Engineer: What is the target, and where does the binder sit?

Analyst: It is a HicB family antitoxin from a type II toxin-antitoxin system of Euryarchaeota, possibly just one domain. The site spans a helix face, neighbouring strands and loops. All structures and binding changes here are computed predictions, not laboratory measurements.

Engineer: The target sequence is: MPEVLLNLKIEKLEEGGYLATSEELQGLVAQGRTIAETLEIAQDVARKLIESYQEHGDPLPFDLSETEANTKYSVKIPVGVV

The starting nanobody, our first lead, is: QVQLVESGGGLVQAGGSLRLSCAASGSISSFYNSGWYRQAPGKQRELVAAINVGDYTVYADSVKGRFTLSRDNAKNTVYLQMNSLKPEDTAVYYCNVVADVVYWGQGTQVTVSS

A model of the two together, with the target as the first chain:
Amino acid sequence: MPEVLLNLKIEKLEEGGYLATSEELQGLVAQGRTIAETLEIAQDVARKLIESYQEHGDPLPFDLSETEANTKYSVKIPVGVV
Amino acid sequence: QVQLVESGGGLVQAGGSLRLSCAASGSISSFYNSGWYRQAPGKQRELVAAINVGDYTVYADSVKGRFTLSRDNAKNTVYLQMNSLKPEDTAVYYCNVVADVVYWGQGTQVTVSS
């Protein structure tokens, strides 16, 4: 299956944990204990919202961006260290 | 089977208020968030507000300061308090729940007369 790229904003919460939101998919509001968990939840929420739009025949509120051959993507990943 | 039932829509004069309710029947597994969307004739369905399990809320810019989203977990219900209504708020309002799948209600009409 093709992957699409979605921009997220991740905010560390004062009480602990992280909140992910997306300007492109404004119904995405995900919260987790770590950045890694928050990203996993955000991916799941995003997939479900996109699938729901498609099932109802609604246009997506943003353009899907597929990955492109010979393009380098620079990302930061959370790494848990003990 | 989960069903979402919206209520509270109707006709109101500009400057008025309405409170929409979205009650869920049945058990919801893996709840992530819930929200309200709206669709005016000839327009795409757009987000109005969403609230997550931790009670963090997001609002569309067009409704910030006028609309308030809240939920009552004991009643499995989310509420949208709509104040200072404008004719531009006229639309069918749909609630959803993002969980094991996305559940949608059938919609409730809100009409704001000038």
């Amino acid at each position: 299956m093709p992957e699409v790229l979605l921009n997220l904003k991740i905010e560390k919460l004062e009480e602990g944990g992280y909140l992910a939101t997306s300007e492109e998919l404004q119904g995405l509001v995900a919260q987790g204990r770590t950045i890694a968990e928050t990203l996993e939840i955000a991916q799941d929420v995003a997939r479900k919202l996109i699938e729901s739009y498609q099932e109802h025949g609604d246009p997506l509120p943003f353009d899907l961006s597929e990955t492109e051959a010979n393009t380098k993507y620079s990302v930061k990943i959370p790494v848990g260290v003990v | 089977q989960v069903q979402l039932v919206e209520s509270g829509g109707g006709l109101v004069q500009a400057g008025g208020s309405l409170r929409l309710s979205c009650a869920a029947s049945g058990s919801i597994s893996s709840f992530y968030n819930s929200g309200w969307y709206r669709q005016a004739p000839g327009k795409q369905r757009e987000l109005v507000a969403a609230i997550n399990v931790g009670d963090y809320t997001v609002y569309a810019d067009s409704v910030k300061g006028r609309f308030t989203l809240s939920r009552d977990n004991a009643k499995n219900t989310v509420y949208l308090q709509m104040n200072s209504l404008k004719p531009e708020d006229t639309a069918v309002y749909y609630c959803n729940v993002v969980a094991d799948v996305v559940y949608w209600g059938q919609g409730t009409q809100v009409t704001v007369s000038s």

Numbering runs sequentially along each chain, without an antibody scheme. Judge the Y56K plus A99V variant: does predicted binding drop?

Analyst: No, it holds steady, so the lead stays. In CDR2, Tyr56 packs against the target's Leu13, Leu19 and Gln31 and hydrogen-bonds to Glu15. Lysine keeps the leucines and forms a salt bridge with Glu15. In CDR3, position 99 bonds to target Lys48 through its backbone, which valine preserves.

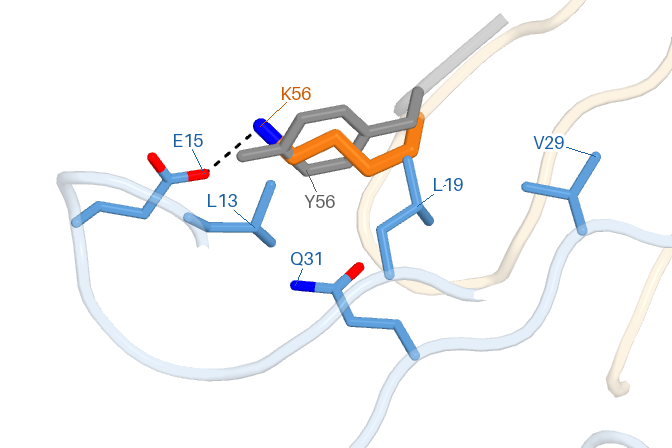
Y56K near target Leu13, Glu15 and Leu19, with the old side chain gray, the new one orange and target residues blue. Throughout, dashed lines are the polar contacts of just the one model drawn; a bond that most other predictions lack is treated as absent in the text.

Engineer: Do Y32R and A50L reduce predicted affinity?

Analyst: No, they leave it about as is. In CDR1, Tyr32 rests on the target helix at Ile41, Asp44 and Val45, hydrogen-bonding to Asp44. Arginine retains only Ile41 and Val45. In CDR2, Leu50 fills in against target Gly27 and Val29, which alanine only grazes, perhaps compensating.

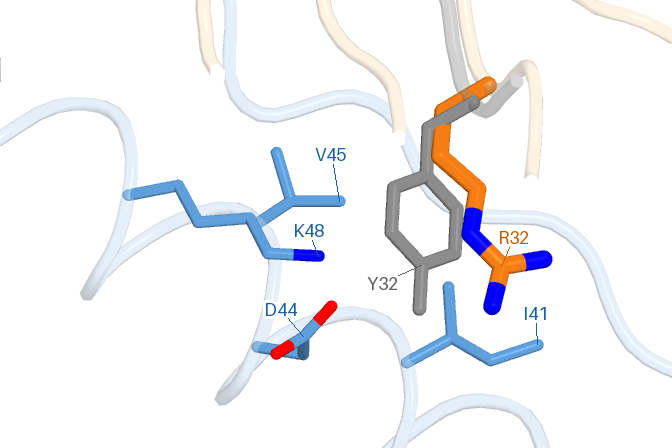
Y32R beside target Ile41, Asp44 and Val45.

Engineer: Imagine the current lead with Y56T and V102W. How would affinity compare?

Analyst: It is predicted to be far lower. Val102, in CDR3, normally sits against target Lys48 and Ser52. Tryptophan might crowd that helix, but the variant has no reliable modelled pose, so contacts cannot assign blame.

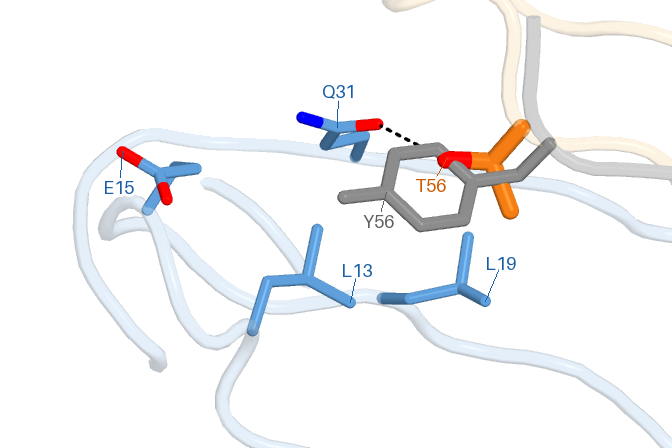
Y56T with target Leu13, Glu15, Leu19 and Gln31.

Engineer: Would you expect Y32R with V53I to help engagement?

Analyst: No, predicted engagement seems unaffected. Arg32 covers target Ile41 and Val45 and here forms a salt bridge with Asp44, a plausible substitute for tyrosine's hydrogen bond. In CDR2, Val53 only brushes target Gln31, and isoleucine finds no lasting contact.

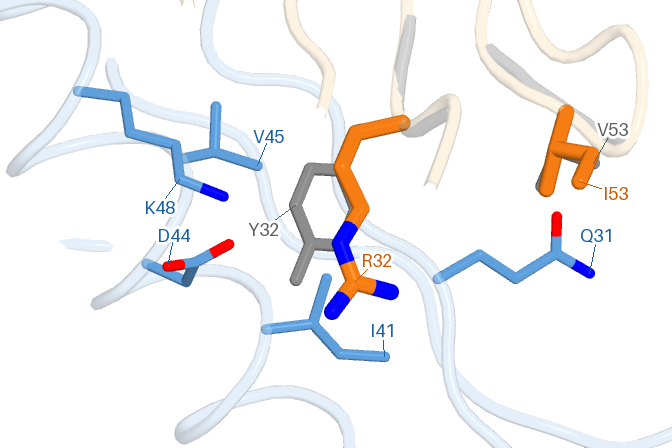
Y32R and V53I with target Gln31, Ile41, Asp44 and Val45.

Engineer: If Y56F and D100N went in, would the complex be more or less stable?

Analyst: About equally stable, by prediction. Phe56 keeps target Leu13 and Leu19 but loses Gln31 and, lacking a hydroxyl, the Glu15 bond, which therefore looks dispensable. CDR3 position 100 skims target Lys48 either way.

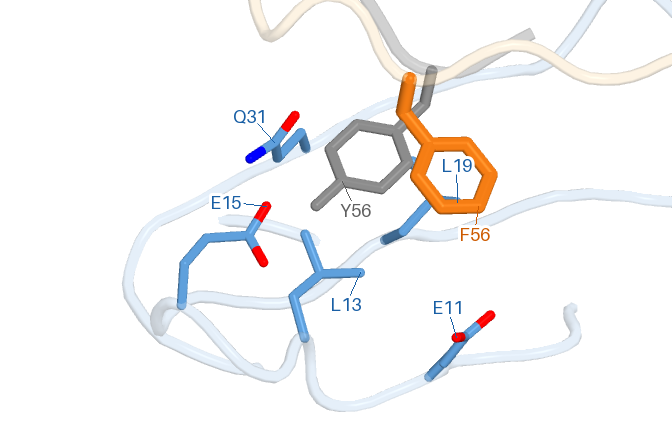
Y56F near target Leu13, Glu15 and Leu19.

Engineer: Judge D100E with V102P: does predicted binding drop?

Analyst: Yes, it drops. Glu100 remains marginal to target Lys48, while Pro102 touches Lys48 and Ser52 as valine does. The contacts don't explain the decline, though proline may constrain CDR3 unfavourably.

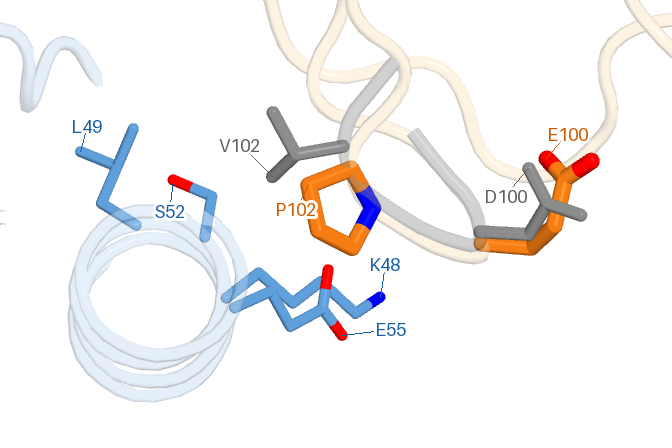
V102P and D100E near target Lys48, Leu49 and Ser52.

Engineer: Do Y32R and G54N reduce predicted affinity?

Analyst: No, it is roughly unchanged. Arg32 again pairs with target Asp44. In CDR2, Asn54 packs and hydrogen-bonds with target Gln31, which glycine hardly reaches, but framework Gln44 leaves target Pro59. The starting design remains the current lead.

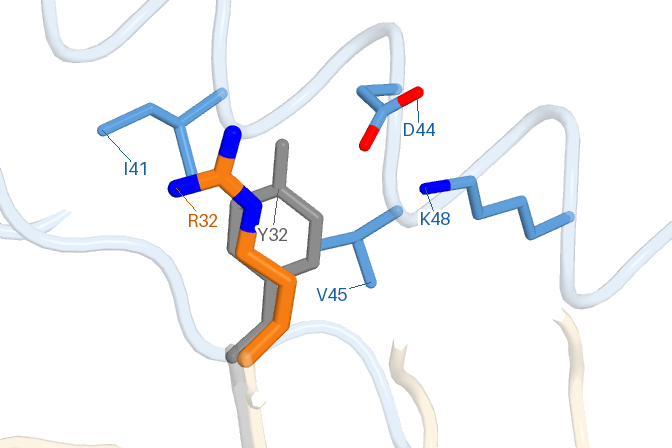
Y32R with target Ile41, Asp44, Val45 and Lys48.

Engineer: Imagine N52Q with V102S. How would affinity compare?

Analyst: Far lower, in the prediction. In the lead's CDR2, Asn52 lies against target Val29 and hydrogen-bonds to Gln31. Glutamine may be too long there, and serine offers less nonpolar surface than Val102. Without a trustworthy pose, both ideas are conjecture.

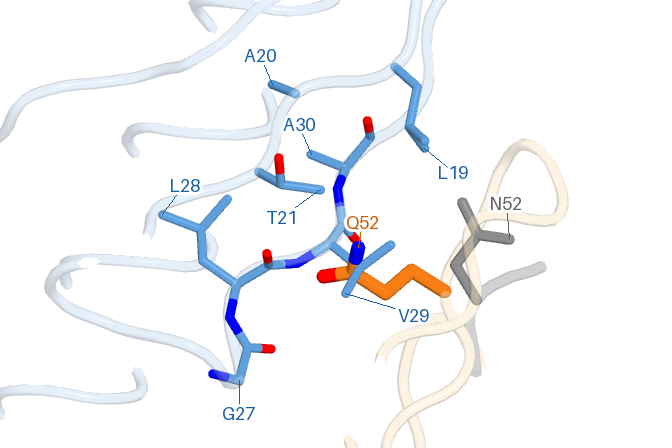
N52Q, laid onto the earlier design's pose, near target Leu19, Thr21 and Val29.

Engineer: Would you expect N33V with Y56T to help?

Analyst: Yes, it is predicted to help, and this variant becomes the current lead. In CDR1, Asn33 bonds to the target backbone at Gly27 and Val29, whereas valine makes nonpolar contact with Val29. Thr56 gives up target Leu13 and Glu15, keeps Leu19 and hydrogen-bonds to Gln31. Framework Trp104 also reaches target Tyr53. Neither substitution earns sole credit, but threonine's tolerance here casts suspicion on V102W in the earlier pairing.

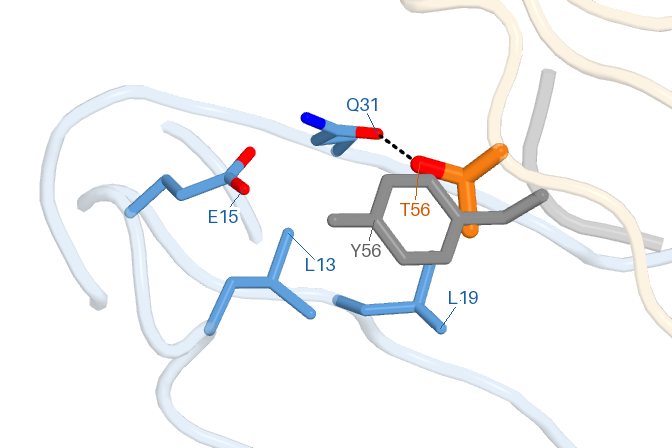
Y56T beside target Leu19 and Gln31.

Engineer: With V33L and A99R, would the complex be more or less stable?

Analyst: Much less stable, as modelled. Leu33 still meets target Val29, and Arg99 keeps the backbone bond to Lys48. However, CDR3's Val98 loses target Val45 and Leu49, and framework Leu47 loses its backbone bond to Gln26. Either substitution might shift the binder off that hydrophobic helix patch.

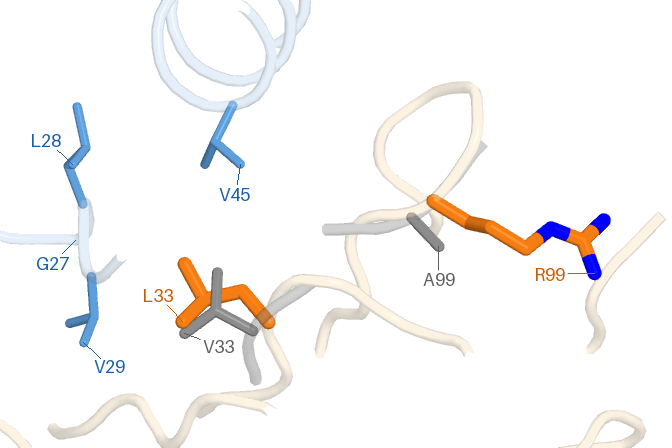
V33L and A99R with target Gly27, Leu28, Val29 and Val45.

Engineer: Judge V33Q with N52S: does predicted binding drop?

Analyst: No, it climbs, making this the current lead. Gln33 combines valine's packing against target Val29 with an asparagine-like bond to the Gly27 backbone. The smaller Ser52 releases Val29 but packs against Gln31 and keeps that hydrogen bond. Framework Tyr37 gains a bond to target Tyr53. The substitutions may complement each other, but their effects are not separated.

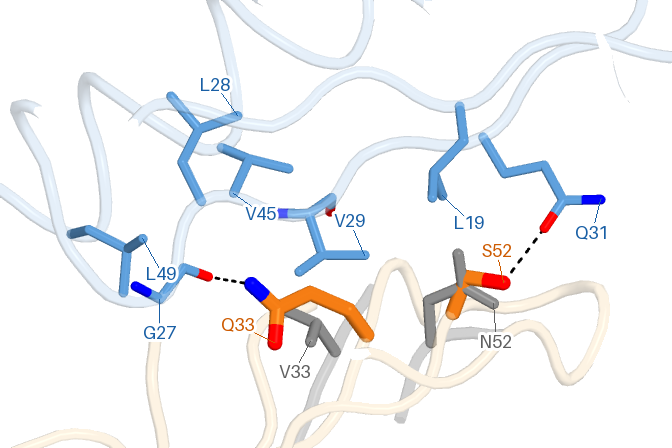
V33Q and N52S near target Gly27, Val29 and Gln31.

Engineer: Do T56R and V101A reduce predicted affinity?

Analyst: No, they leave it much the same. Arg56 forms salt bridges with target Glu11 and Glu15 and lies along Leu13 and Leu19, but forfeits threonine's Gln31 bond. Such exposed charge pairs often add little, because water competes. CDR3 position 101 has no consistent contact either way.

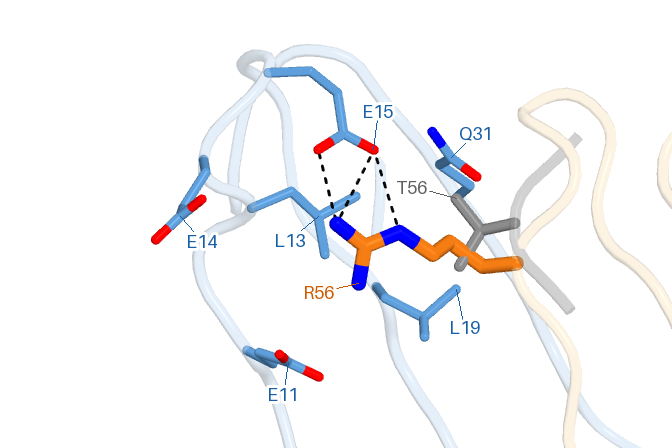
T56R among target Glu11, Leu13, Glu15 and Leu19.

Engineer: Imagine D55G with T56R. How would affinity compare?

Analyst: Predicted affinity is comparable. Arg56 makes the same salt bridges, while binder Trp104 again loses target Tyr53, possibly offsetting them. CDR2 position 55 only grazes target Gln31 as aspartate or glycine.

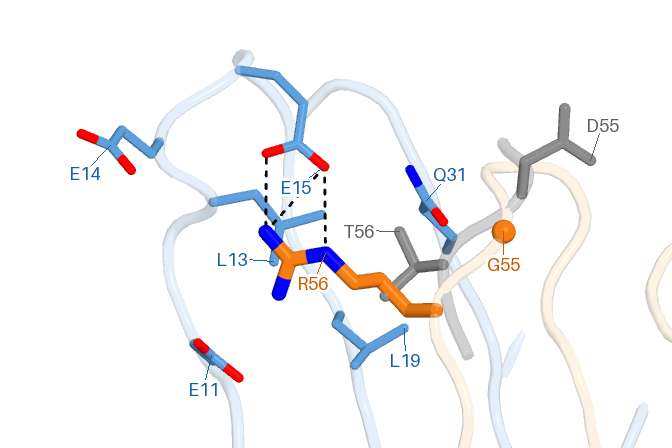
T56R and D55G near target Glu11, Glu15 and Gln31.

Engineer: Would you expect A99R with V101A to help?

Analyst: No, modelled engagement seems unaffected. Arg99 preserves the backbone bond to target Lys48, which Ala101 merely brushes. Binder Val98 loses target Leu49, but Val102 picks it up. This tolerance points toward V33L in the earlier drop, although the background differs.

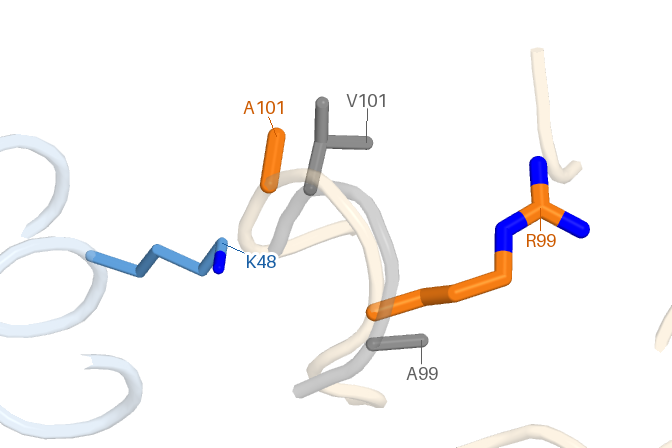
A99R and V101A beside target Lys48.

Engineer: With G54R and V102Q, would the complex be more or less stable?

Analyst: Far less stable, by prediction. Arg54 adds packing against target Gln31. Gln102 touches Lys48 and bonds to its backbone but abandons Ser52. Binder Val98 loses target Leu49, and the framework bonds from Tyr37 to Tyr53 and Leu47 to Gln26 disappear, suggesting a disturbed fit along the helix.

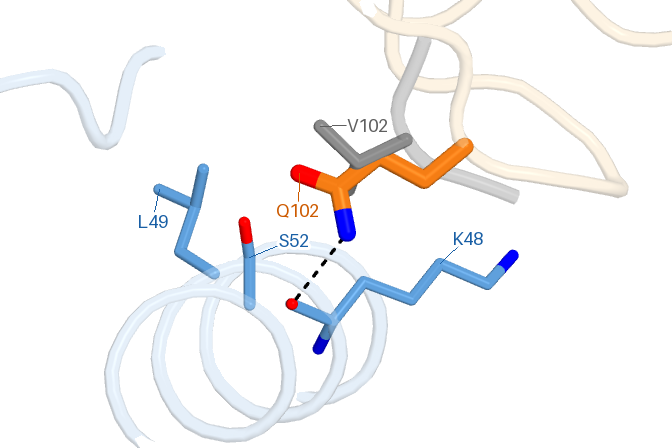
V102Q with target Lys48, Leu49 and Ser52.

Engineer: Judge Y32D with V102F: does predicted binding drop?

Analyst: Yes, it drops sharply. Asp32 sheds tyrosine's packing and puts negative charge beside target Asp44, probably causing repulsion. Phe102 adds target Leu49 to valine's contacts, but framework links to target Gln26, Tyr53 and Asp58 are lost. Either substitution could contribute.

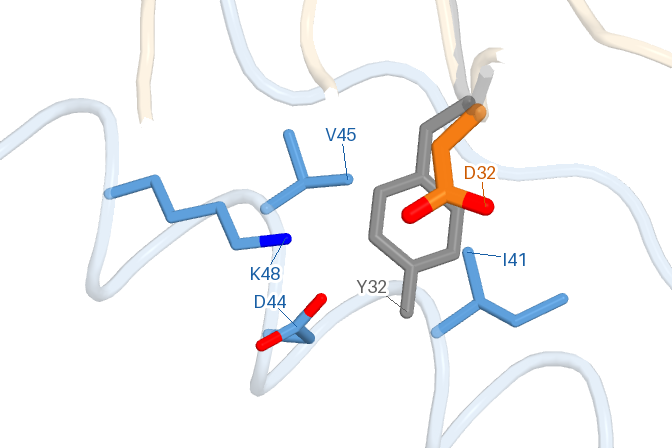
Y32D near target Ile41, Asp44 and Val45.

Engineer: Which design is best overall?

Analyst: The one carrying N33Q, N52S and Y56T. It is predicted to bind better than the start, with moderate confidence in its interface.

Its sequence is: QVQLVESGGGLVQAGGSLRLSCAASGSISSFYQSGWYRQAPGKQRELVAAISVGDTTVYADSVKGRFTLSRDNAKNTVYLQMNSLKPEDTAVYYCNVVADVVYWGQGTQVTVSS

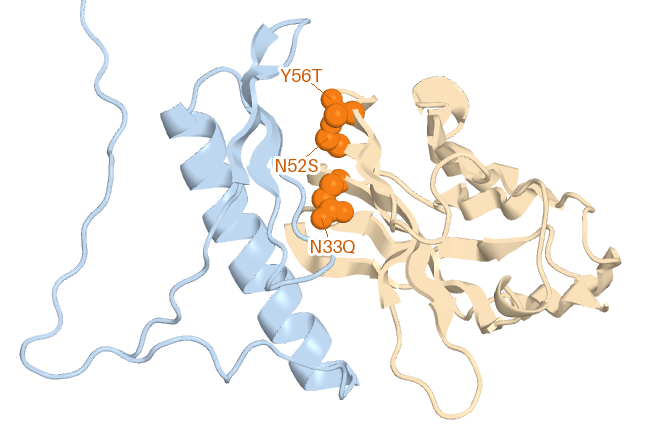
The final complex, with the target pale blue, the binder pale orange and side chains that differ from the start as orange spheres.

Engineer: What does this target want from a binder?

Analyst: Along the target helix, the predictions favor tyrosine or arginine at binder position 32, covering Ile41 and Val45 with a polar end suited to Asp44. Compact Val98 and Val102 cover the stretch from Val45 to Ser52, while binder backbone at 99 and 100 holds Lys48.

At the target's loop and strands, they favor Gln33, which packs against Val29 and bonds to the Gly27 backbone, together with small hydroxyl side chains at 52 and 56 for Gln31. Position 56 also accepts aromatic or positive residues. The framework contributes too: Tyr37 and Trp104 meet target Tyr53, Arg45 pairs with Asp58, and Leu47 holds Gln26.

The predictions argue against an acid at 32, and more tentatively against leucine at 33 or glutamine at 52. Above all, they favor keeping Val102: every variant replacing it fares worse, although each carries another substitution.